Designing a minibinder for TgtA5 cluster protein 2

The surface that the binder covers on TgtA5 cluster protein 2, from Enterobacteriaceae, consists of several strands, the face of a helix and the surrounding loops. The 65-residue binder meets it with two helices and a strand. All structures and binding effects described here come from computation, and none has been measured in a laboratory.

Target sequence: MNKTKGCLIANFATVPDIDPKQTPDDAAYAWSNIVDDARSNQAVPALSLYSGNHWSTAKEILNSTRNLELWIISAGMGFLNCRDRVPSYEATFHQVPFRHDLWWKAITKSLGKHNRCATISQLMQSSPNDEYLIAASPVYIAAVQNDILKGIESLTHPLTQLTIVTSGAYAGPLEEYLIKSSSVMTPTY

Starting binder sequence: MAEITPEQRRLFRFLLEIVRRADDDDDDDDAARLAFIPPDDGEPSYRELVREFFREQGVEVEDSQ

Predicted complex (target, then binder):
Amino acid sequence: MNKTKGCLIANFATVPDIDPKQTPDDAAYAWSNIVDDARSNQAVPALSLYSGNHWSTAKEILNSTRNLELWIISAGMGFLNCRDRVPSYEATFHQVPFRHDLWWKAITKSLGKHNRCATISQLMQSSPNDEYLIAASPVYIAAVQNDILKGIESLTHPLTQLTIVTSGAYAGPLEEYLIKSSSVMTPTY
Amino acid sequence: MAEITPEQRRLFRFLLEIVRRADDDDDDDDAARLAFIPPDDGEPSYRELVREFFREQGVEVEDSQ
């Protein structure tokens, strides 16, 4: 069950064909207008958009753990709480023609006003004593690493509060916060 | 030494599965997660519990930091 799209209807919004000659800000703004139109017609909680064993496990964990919140790093919709309402979408950072960190900055700026929290750094600023567990591919960690680094400035004890789980392929400024694994268990990256 | 609860084990297994699936075929829907867990009390940090869980699963975890 590596990839499960469920029964998504053909009328959900997708990231538009992005003209690589646009700036990331202009592209994200154009996309946000499409999202705003789609949201007013067919918006659902973000968690309900996904299906498959992986997401069924996430839903189970949320239902069984009282103090847990699930947030989503979305290339198409920005930073989402699992209950934020979004249109159907299908997007990945692999299809974005800009540096991923520039795109993350642009898309969270354009879409953040509709979400419970616009950026990871804003979440950490609003809850500076909470613990944060981030699990994502190295591509997603790299895309958001500057957002996380800014948020760390707000945390009272970041080295105990922030834990990042990713494959051994990640190399960058967040290494102090990783659970570093040996090459024996590292995925093939 | 604090014991990992069944709920924590499910969460930590979920995190481990995210890492193992991250290289599959660009299905980023499965690879992008951020968990936010408010502190409970004076319990050990989730960082140390996750490290212990990964060791139980045969993941070699470095002691740096």
């Amino acid at each position: 069950m590596n990839k499960t799209k469920g029964c998504l209807i053909a009328n959900f919004a997708t990231v538009p064909d992005i003209d690589p000659k646009q700036t990331p800000d202009d592209a994200a703004y154009a996309w946000s207008n499409i999202v705003d139109d789609a949201r007013s017609n067919q918006a659902v909680p973000a968690l309900s958009l996904y299906s498959g064993n992986h997401w069924s496990t996430a839903k189970e964990i949320l239902n069984s753990t009282r103090n847990l919140e699930l947030w989503i790093i979305s290339a198409g919709m920005g930073f989402l709480n699992c209950r934020d309402r979004v249109p159907s979408y299908e997007a990945t950072f692999h299809q974005v023609p800009f540096r991923h960190d520039l795109w993350w900055k642009a898309i969270t700026k354009s879409l953040g006003k509709h979400n419970r929290c616009a950026t990871i750094s804003q979440l950490m600023q609003s809850s500076p004593n909470d613990e944060y567990l981030i699990a994502a591919s190295p591509v997603y960690i790299a895309a958001v690493q500057n957002d996380i680094l800014k948020g760390i400035e707000s945390l009272t004890h970041p080295l105990t509060q922030l834990t990042i789980v990713t494959s051994g392929a990640y190399a960058g400024p967040l290494e102090e916060y990783l659970i570093k694994s040996s090459s024996v268990m590292t995925p093939t990256y | 030494m604090a014991e990992i609860t069944p709920e924590q084990r499910r969460l930590f297994r979920f995190l481990l599965e995210i890492v193992r699936r991250a290289d599959d075929d660009d299905d980023d829907d499965d690879a992008a997660r951020l968990a936010f867990i408010p502190p409970d009390d004076g319990e050990p940090s989730y960082r140390e519990l996750v490290r212990e869980f990964f060791r139980e699963q045969g993941v070699e975890v470095e002691d740096s930091q």

Initially, the binder's first helix rests against target H54, I61 and A135, and its second against target I179. Its strand pairs with the target backbone around W71 on one side and L133 on the other. Every replacement is in the binder, and each mutant is compared with the current lead, beginning with the starting design.

For predicted binding to the target, is I37V an upgrade or a downgrade?

Prediction: Neither; a sideways move. Binder I37, in the loop after the strand, lies against target L68 and L133 and forms a backbone hydrogen bond with E131. Valine is similar but smaller. The mutant cannot be placed reliably, so whether those contacts survive is unknown.

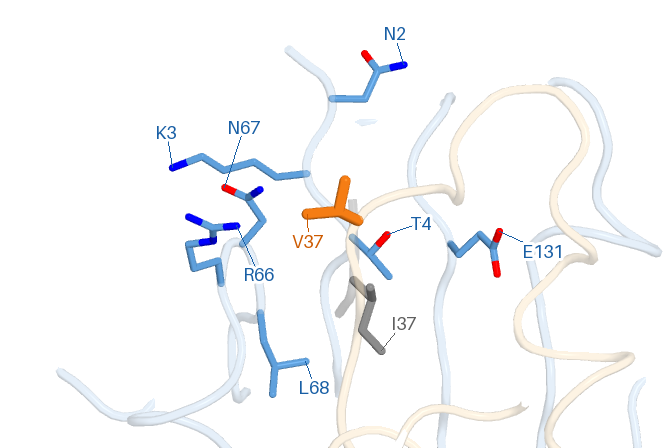
I37V near target N67, L68 and E131, with the old side chain in gray, the new one in orange and target residues in blue. Here and below, any dashes link polar atoms that lie close in one sampled model; the text counts only contacts that most of the models share.

Does F36A confer improved recognition of the target?

Prediction: No, recognition worsens. Binder F36, on the strand, pairs with the backbone of target E69 and rests its ring on Y132. Alanine removes the ring, which may cost useful packing, although the mutant's pose is too uncertain to confirm this.

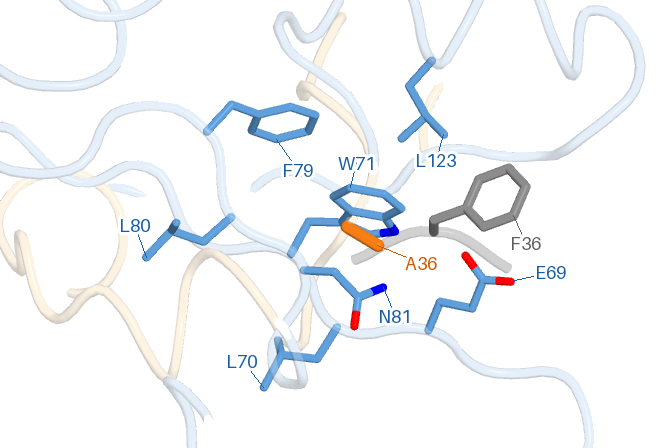
F36A, superimposed on the lead's pose, near target E69, W71 and L123.

Is D23E worth making?

Prediction: Not for binding; no change is expected. Binder D23, in the first helix, has no consistent target contact, and glutamate only extends the same charge a little farther. The mutant has no dependable pose to interpret.

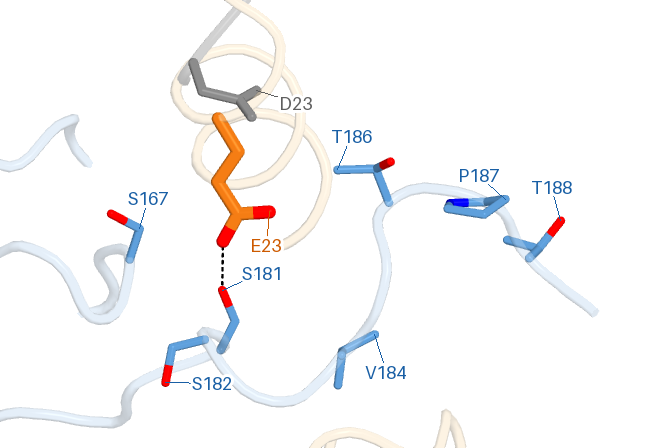
D23E near target S167, S181 and V184.

What happens to modelled binding with R47N?

Prediction: It is roughly unchanged. Binder R47, in the second helix, hydrogen-bonds to the backbone of target Y177 and L178 and leans on I179. The shorter asparagine only grazes target T163 and I179, suggesting that the arginine's contacts contribute little here.

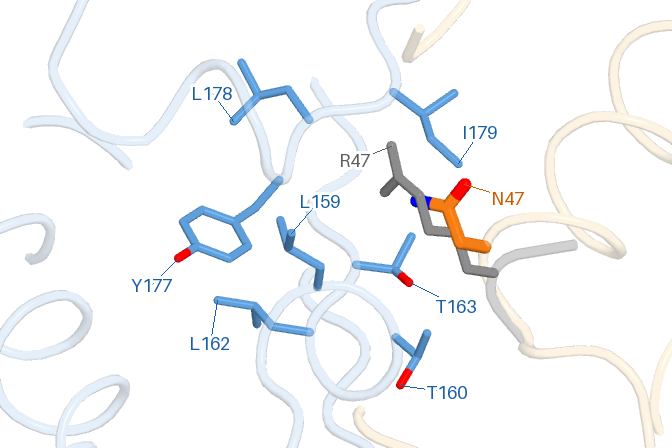
R47N near target T163, Y177, L178 and I179.

Does L11I+F14L+F36R leave the binder's predicted affinity intact?

Prediction: Yes, it is intact. In the first helix, binder I11 still touches target I61, and L14 keeps the ring's contacts with target H54, T57, A58 and I61. Binder R36 retains the backbone pairing and the contact with target Y132, adding salt bridges to E69 and D130 and a hydrogen bond to S127. Arginine suits this acidic spot, but losses elsewhere, including binder L15 against target L133, may offset any benefit.

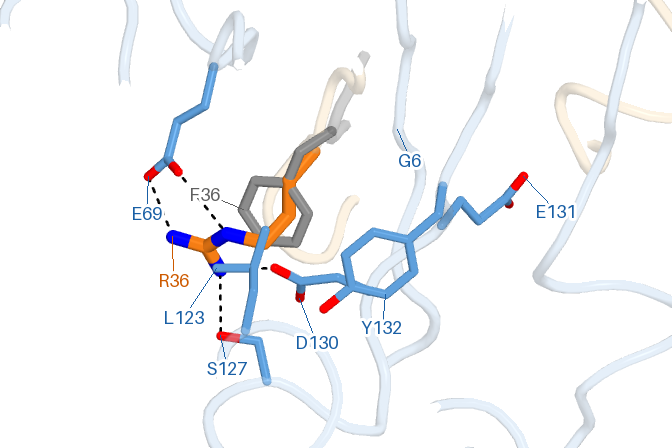
F36R among target E69, S127, D130 and Y132.

Is R21L+I37K+Y46H an upgrade or a downgrade for predicted binding?

Prediction: A downgrade. In the lead, binder R21 only brushes target H54, while binder I37 and Y46 both lie against target L133 and hydrogen-bond with E131. Lysine and histidine bring more polar groups to that leucine, a possible cost. With no trustworthy pose, no single replacement can be blamed.

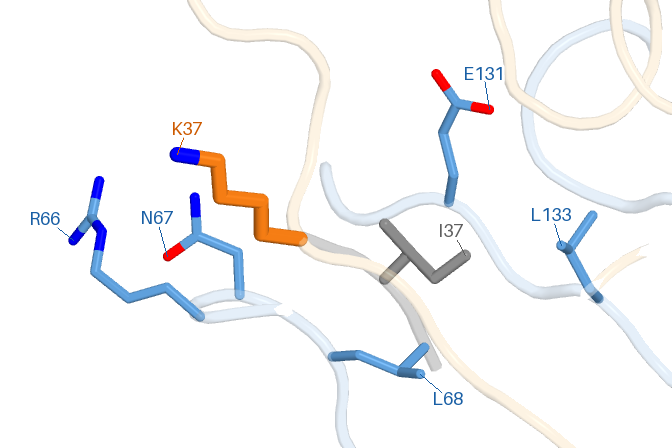
I37K, superimposed on the lead's pose, near target L68, E131 and L133.

Does A32V+F36N+E62R improve recognition of the target?

Prediction: No, recognition declines. In the lead, binder A32 touches target I73 and Y140, binder F36 touches target Y132, and binder E62 touches target K180. The mutant adds bulk at 32, removes the ring at 36 and puts a positive charge near that lysine. Its pose is unresolved, but the result fits F36A and F36R in suggesting that position 36 prefers a large side chain in this arrangement.

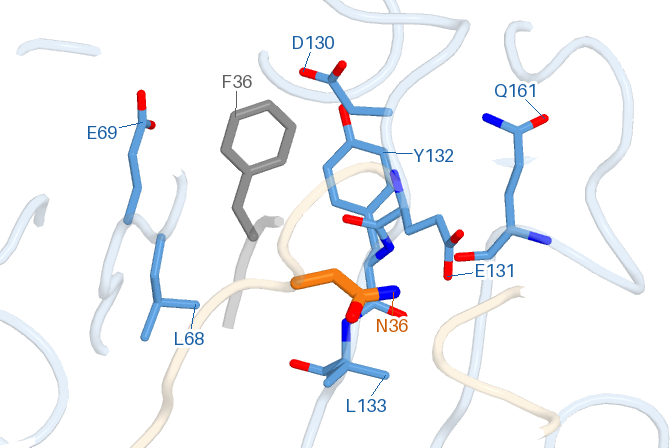
F36N, superimposed on the lead's pose, near target E69, D130 and Y132.

Would R21D be worthwhile?

Prediction: Not for binding, which is expected to stay about level. Binder R21, in the first helix, scarcely reaches target H54, whereas aspartate contacts it and forms a hydrogen bond. Meanwhile binder E62 loses target K180. The new bond brings no net gain, and the starting design remains the current lead.

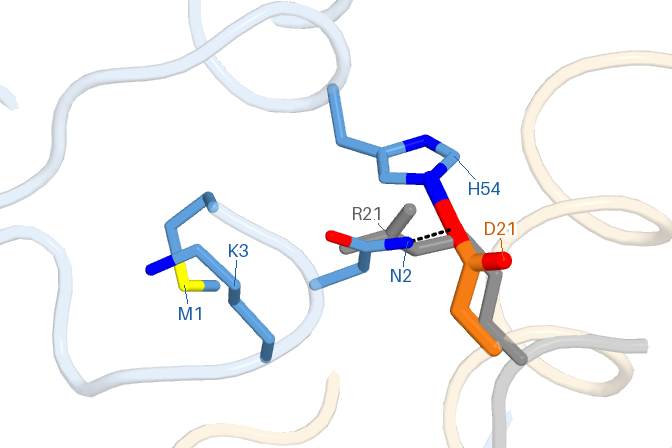
R21D beside target H54.

How does modelled binding respond to R10L+I18T+F54M?

Prediction: It improves, and this mutant becomes the current lead. Binder L10 gives up the arginine's hydrogen bond to target S64 but lies along T57, E60 and I61, a plausible fit for a nonpolar side chain. Binder T18 keeps the contact with target A135, and its hydroxyl allows a hydrogen bond to H54. In the second helix, binder M54 retains target I179 but loses V165. The credit cannot be divided among them.

The binder's strand also sits differently in this lead, shifted by one residue. Binder R33 now pairs with target W71, binder L34 with target L133, and binder A35 with target E69.

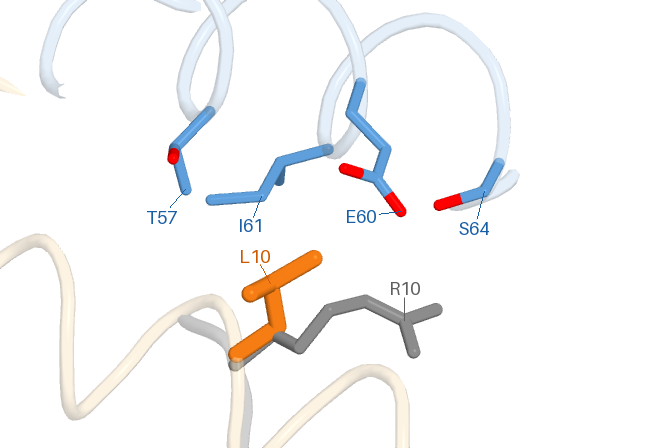
R10L beside target T57, E60, I61 and S64.

Does R21A+L34K+S45P preserve the binder's predicted affinity?

Prediction: No, it drops sharply. In the lead, binder L34 nestles against target L70 and L133, binder R21 touches target H54, and the binder's loop residue S45 has only marginal contacts. Placing a charged lysine among leucines is a likely cause, but the mutant has no reliable pose, and losing R21 or stiffening the loop with proline could also matter.

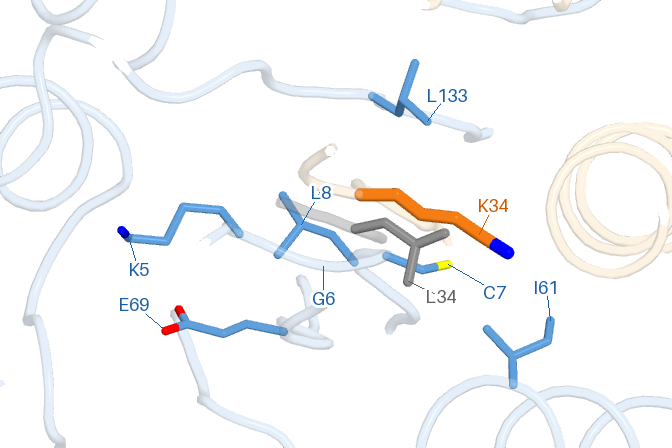
L34K near target I61, E69 and L133.

For predicted binding, is E17L+L34T+A35Q an upgrade or a downgrade?

Prediction: A large downgrade. In the lead, binder E17 touches target H54, L34 supplies nonpolar packing on the strand, and binder A35 sits against target Y132. Threonine is smaller and more polar than leucine, and glutamine needs more room than alanine. The pose is uncertain, but both mutants lacking L34 fare much worse, which points to that leucine without isolating it.

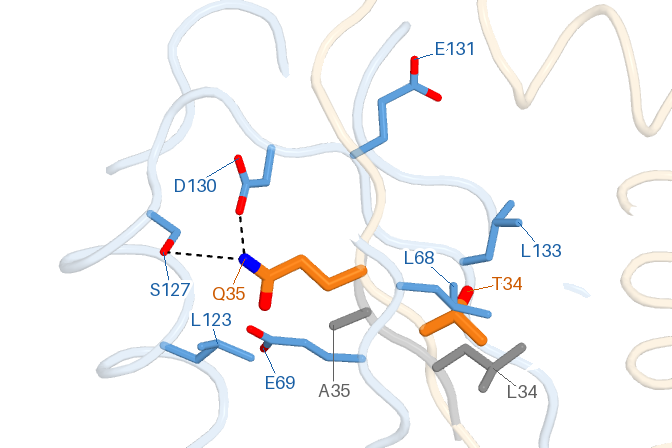
L34T and A35Q near target L68, E69, E131 and L133.

Does D29Q+D30E+Y46R give better recognition of the target?

Prediction: No, recognition worsens. In the loop before the strand, binder D29 has a backbone hydrogen bond to target Y140, which Q29 merely grazes. Binder D30 touches target S74 and hydrogen-bonds to Y89, whereas the longer E30 lies against target Y50 instead. Binder R46 keeps the tyrosine's contacts with target E131 and adds L133. The lost loop bonds seem the likelier cause.

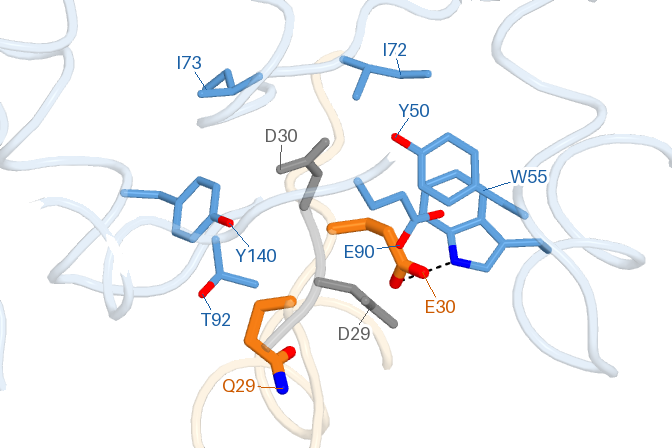
D29Q and D30E near target Y50, I73 and Y140.

Is I37V worth making in the current lead?

Prediction: Not for binding; little change is expected. With the strand shifted, binder I37 rests on target N67, which valine hardly reaches. Binder F36 gains contacts with target E69 and W71. The side chain at 37 appears to offer little in this arrangement.

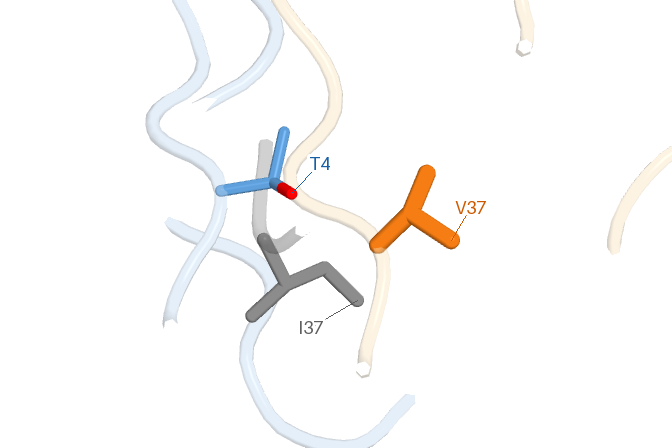
I37V near target T4, with the earlier binder superimposed on the new pose.

What happens to modelled binding with R33I?

Prediction: It improves, and R33I is carried forward. Binder R33 contributes only backbone pairing with target W71. Isoleucine keeps that pairing and settles among target W71, I73, F79, I120 and I134, much where binder L34 sat at the start. A branched, nonpolar side chain suits both a strand and this hydrophobic pocket, which probably explains the gain from this single replacement.

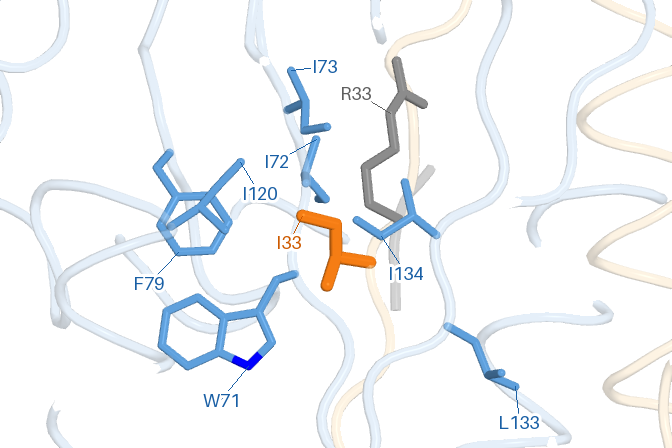
R33I among target W71, I73, F79, I120 and I134.

Does I37G leave the binder's predicted affinity intact?

Prediction: No, it actually increases, giving a new current lead. Binder I37 rests against target N67, while glycine forms a backbone hydrogen bond with it. Binder F12 also gains target L133, though binder I33 loses its packing on target W71. Glycine may let the loop adopt a shape that neither isoleucine nor valine readily allows.

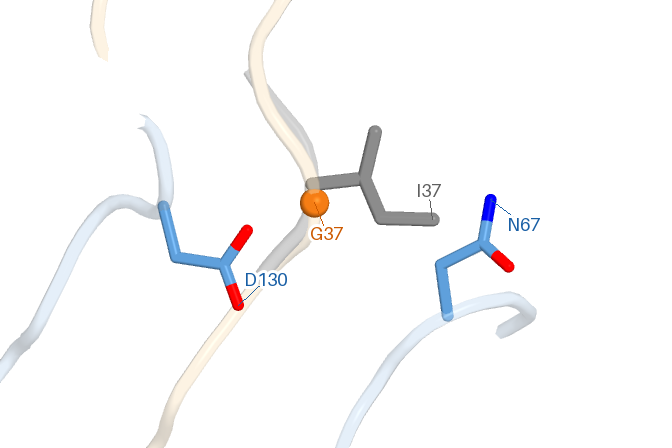
I37G near target N67 and D130.

Is F14L+F36R+G37V an upgrade or a downgrade for predicted binding?

Prediction: Neither; a sideways move, so the lead stays. The pose shifts, returning positions 36 and 37 to their starting partners. Binder R36 pairs with target E69 and forms salt bridges to E69 and D130. Binder V37 gives up the glycine's bond to target N67 and takes over the contacts of F36 with target L68, E131 and L133. Binder L14 trades target W55 for L70, and binder T18 loses its bond to target H54. Gains and losses appear to cancel.

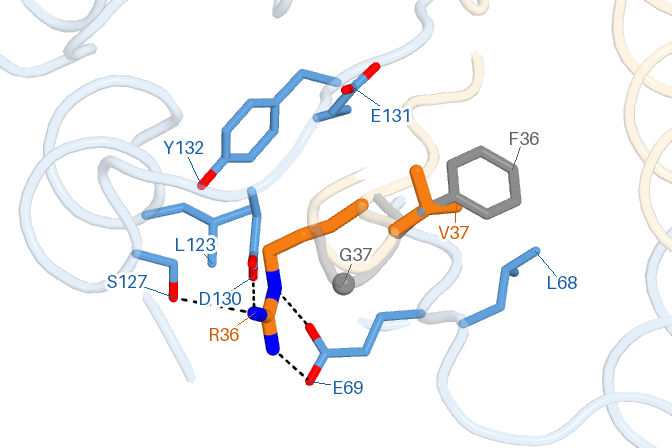
F36R and G37V near target L68, E69, D130 and E131.

Does A32V+A35S+R47N confer improved recognition of the target?

Prediction: Yes, recognition improves, and these replacements are kept. Binder V32 and S35 preserve the strand's backbone pairing, while valine adds packing on target W55 and serine a hydrogen bond to target W71. Binder N47 exchanges the arginine's bonds to target Y177 and L178 for bonds with E131, L162 and T163. R47N alone was neutral in the starting design, so any benefit from it may depend on context; none of these replacements is isolated here.

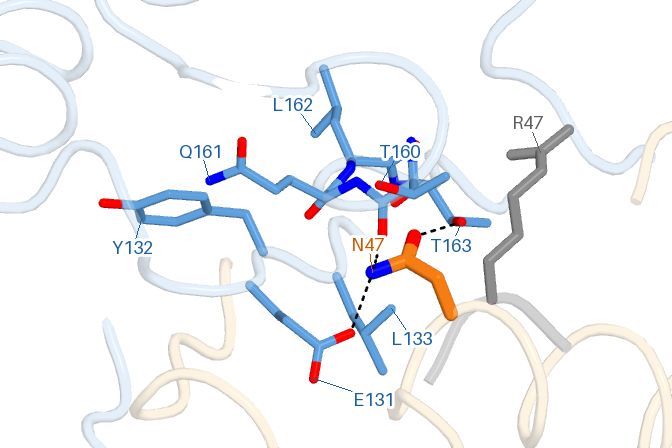
R47N among target E131, T160, L162 and T163.

This last mutant is the best design overall, carrying R10L+I18T+A32V+R33I+A35S+I37G+R47N+F54M. It is predicted to bind far better than the starting design, and its interface is modelled with confidence.

Final binder sequence: MAEITPEQRLLFRFLLETVRRADDDDDDDDAVILSFGPPDDGEPSYNELVREFMREQGVEVEDSQ

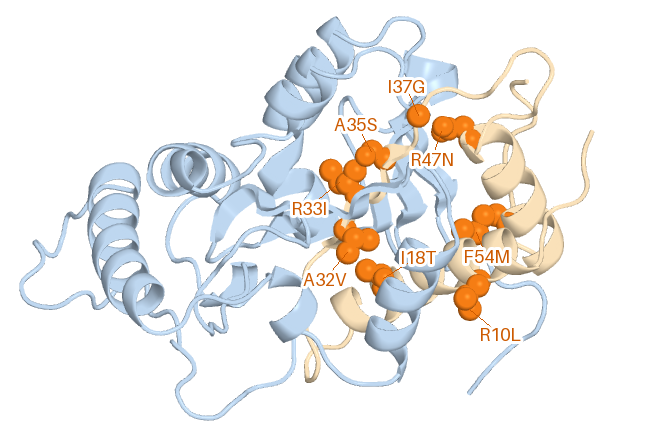
The final complex, with the target in pale blue, the binder in pale orange and side chains that differ from the start as orange spheres.

For this target, the predictions favor a binder strand paired with the target backbone on both sides. The clearest preferences, each from a single replacement, are isoleucine at binder 33 for the pocket around target F79 and I134, and glycine at binder 37 beside target N67. The models also support leucine at binder 34, a small residue at 35 and a large one at 36.

Around the strand, they favor nonpolar residues at binder 10, 11 and 14 against target I61, at 15 against target L133, and at 54 against target I179. Short polar side chains suit binder 18, 30 and 47, facing target H54, Y89 and T163 respectively, although this evidence comes from combined replacements.

The predictions argue against a charged or polar residue at binder 34, lengthening the loop aspartates at 29 and 30, and, at least in the starting arrangement, shrinking 36. Nor do they reliably reward extra hydrogen bonds or salt bridges when other contacts are lost along the way.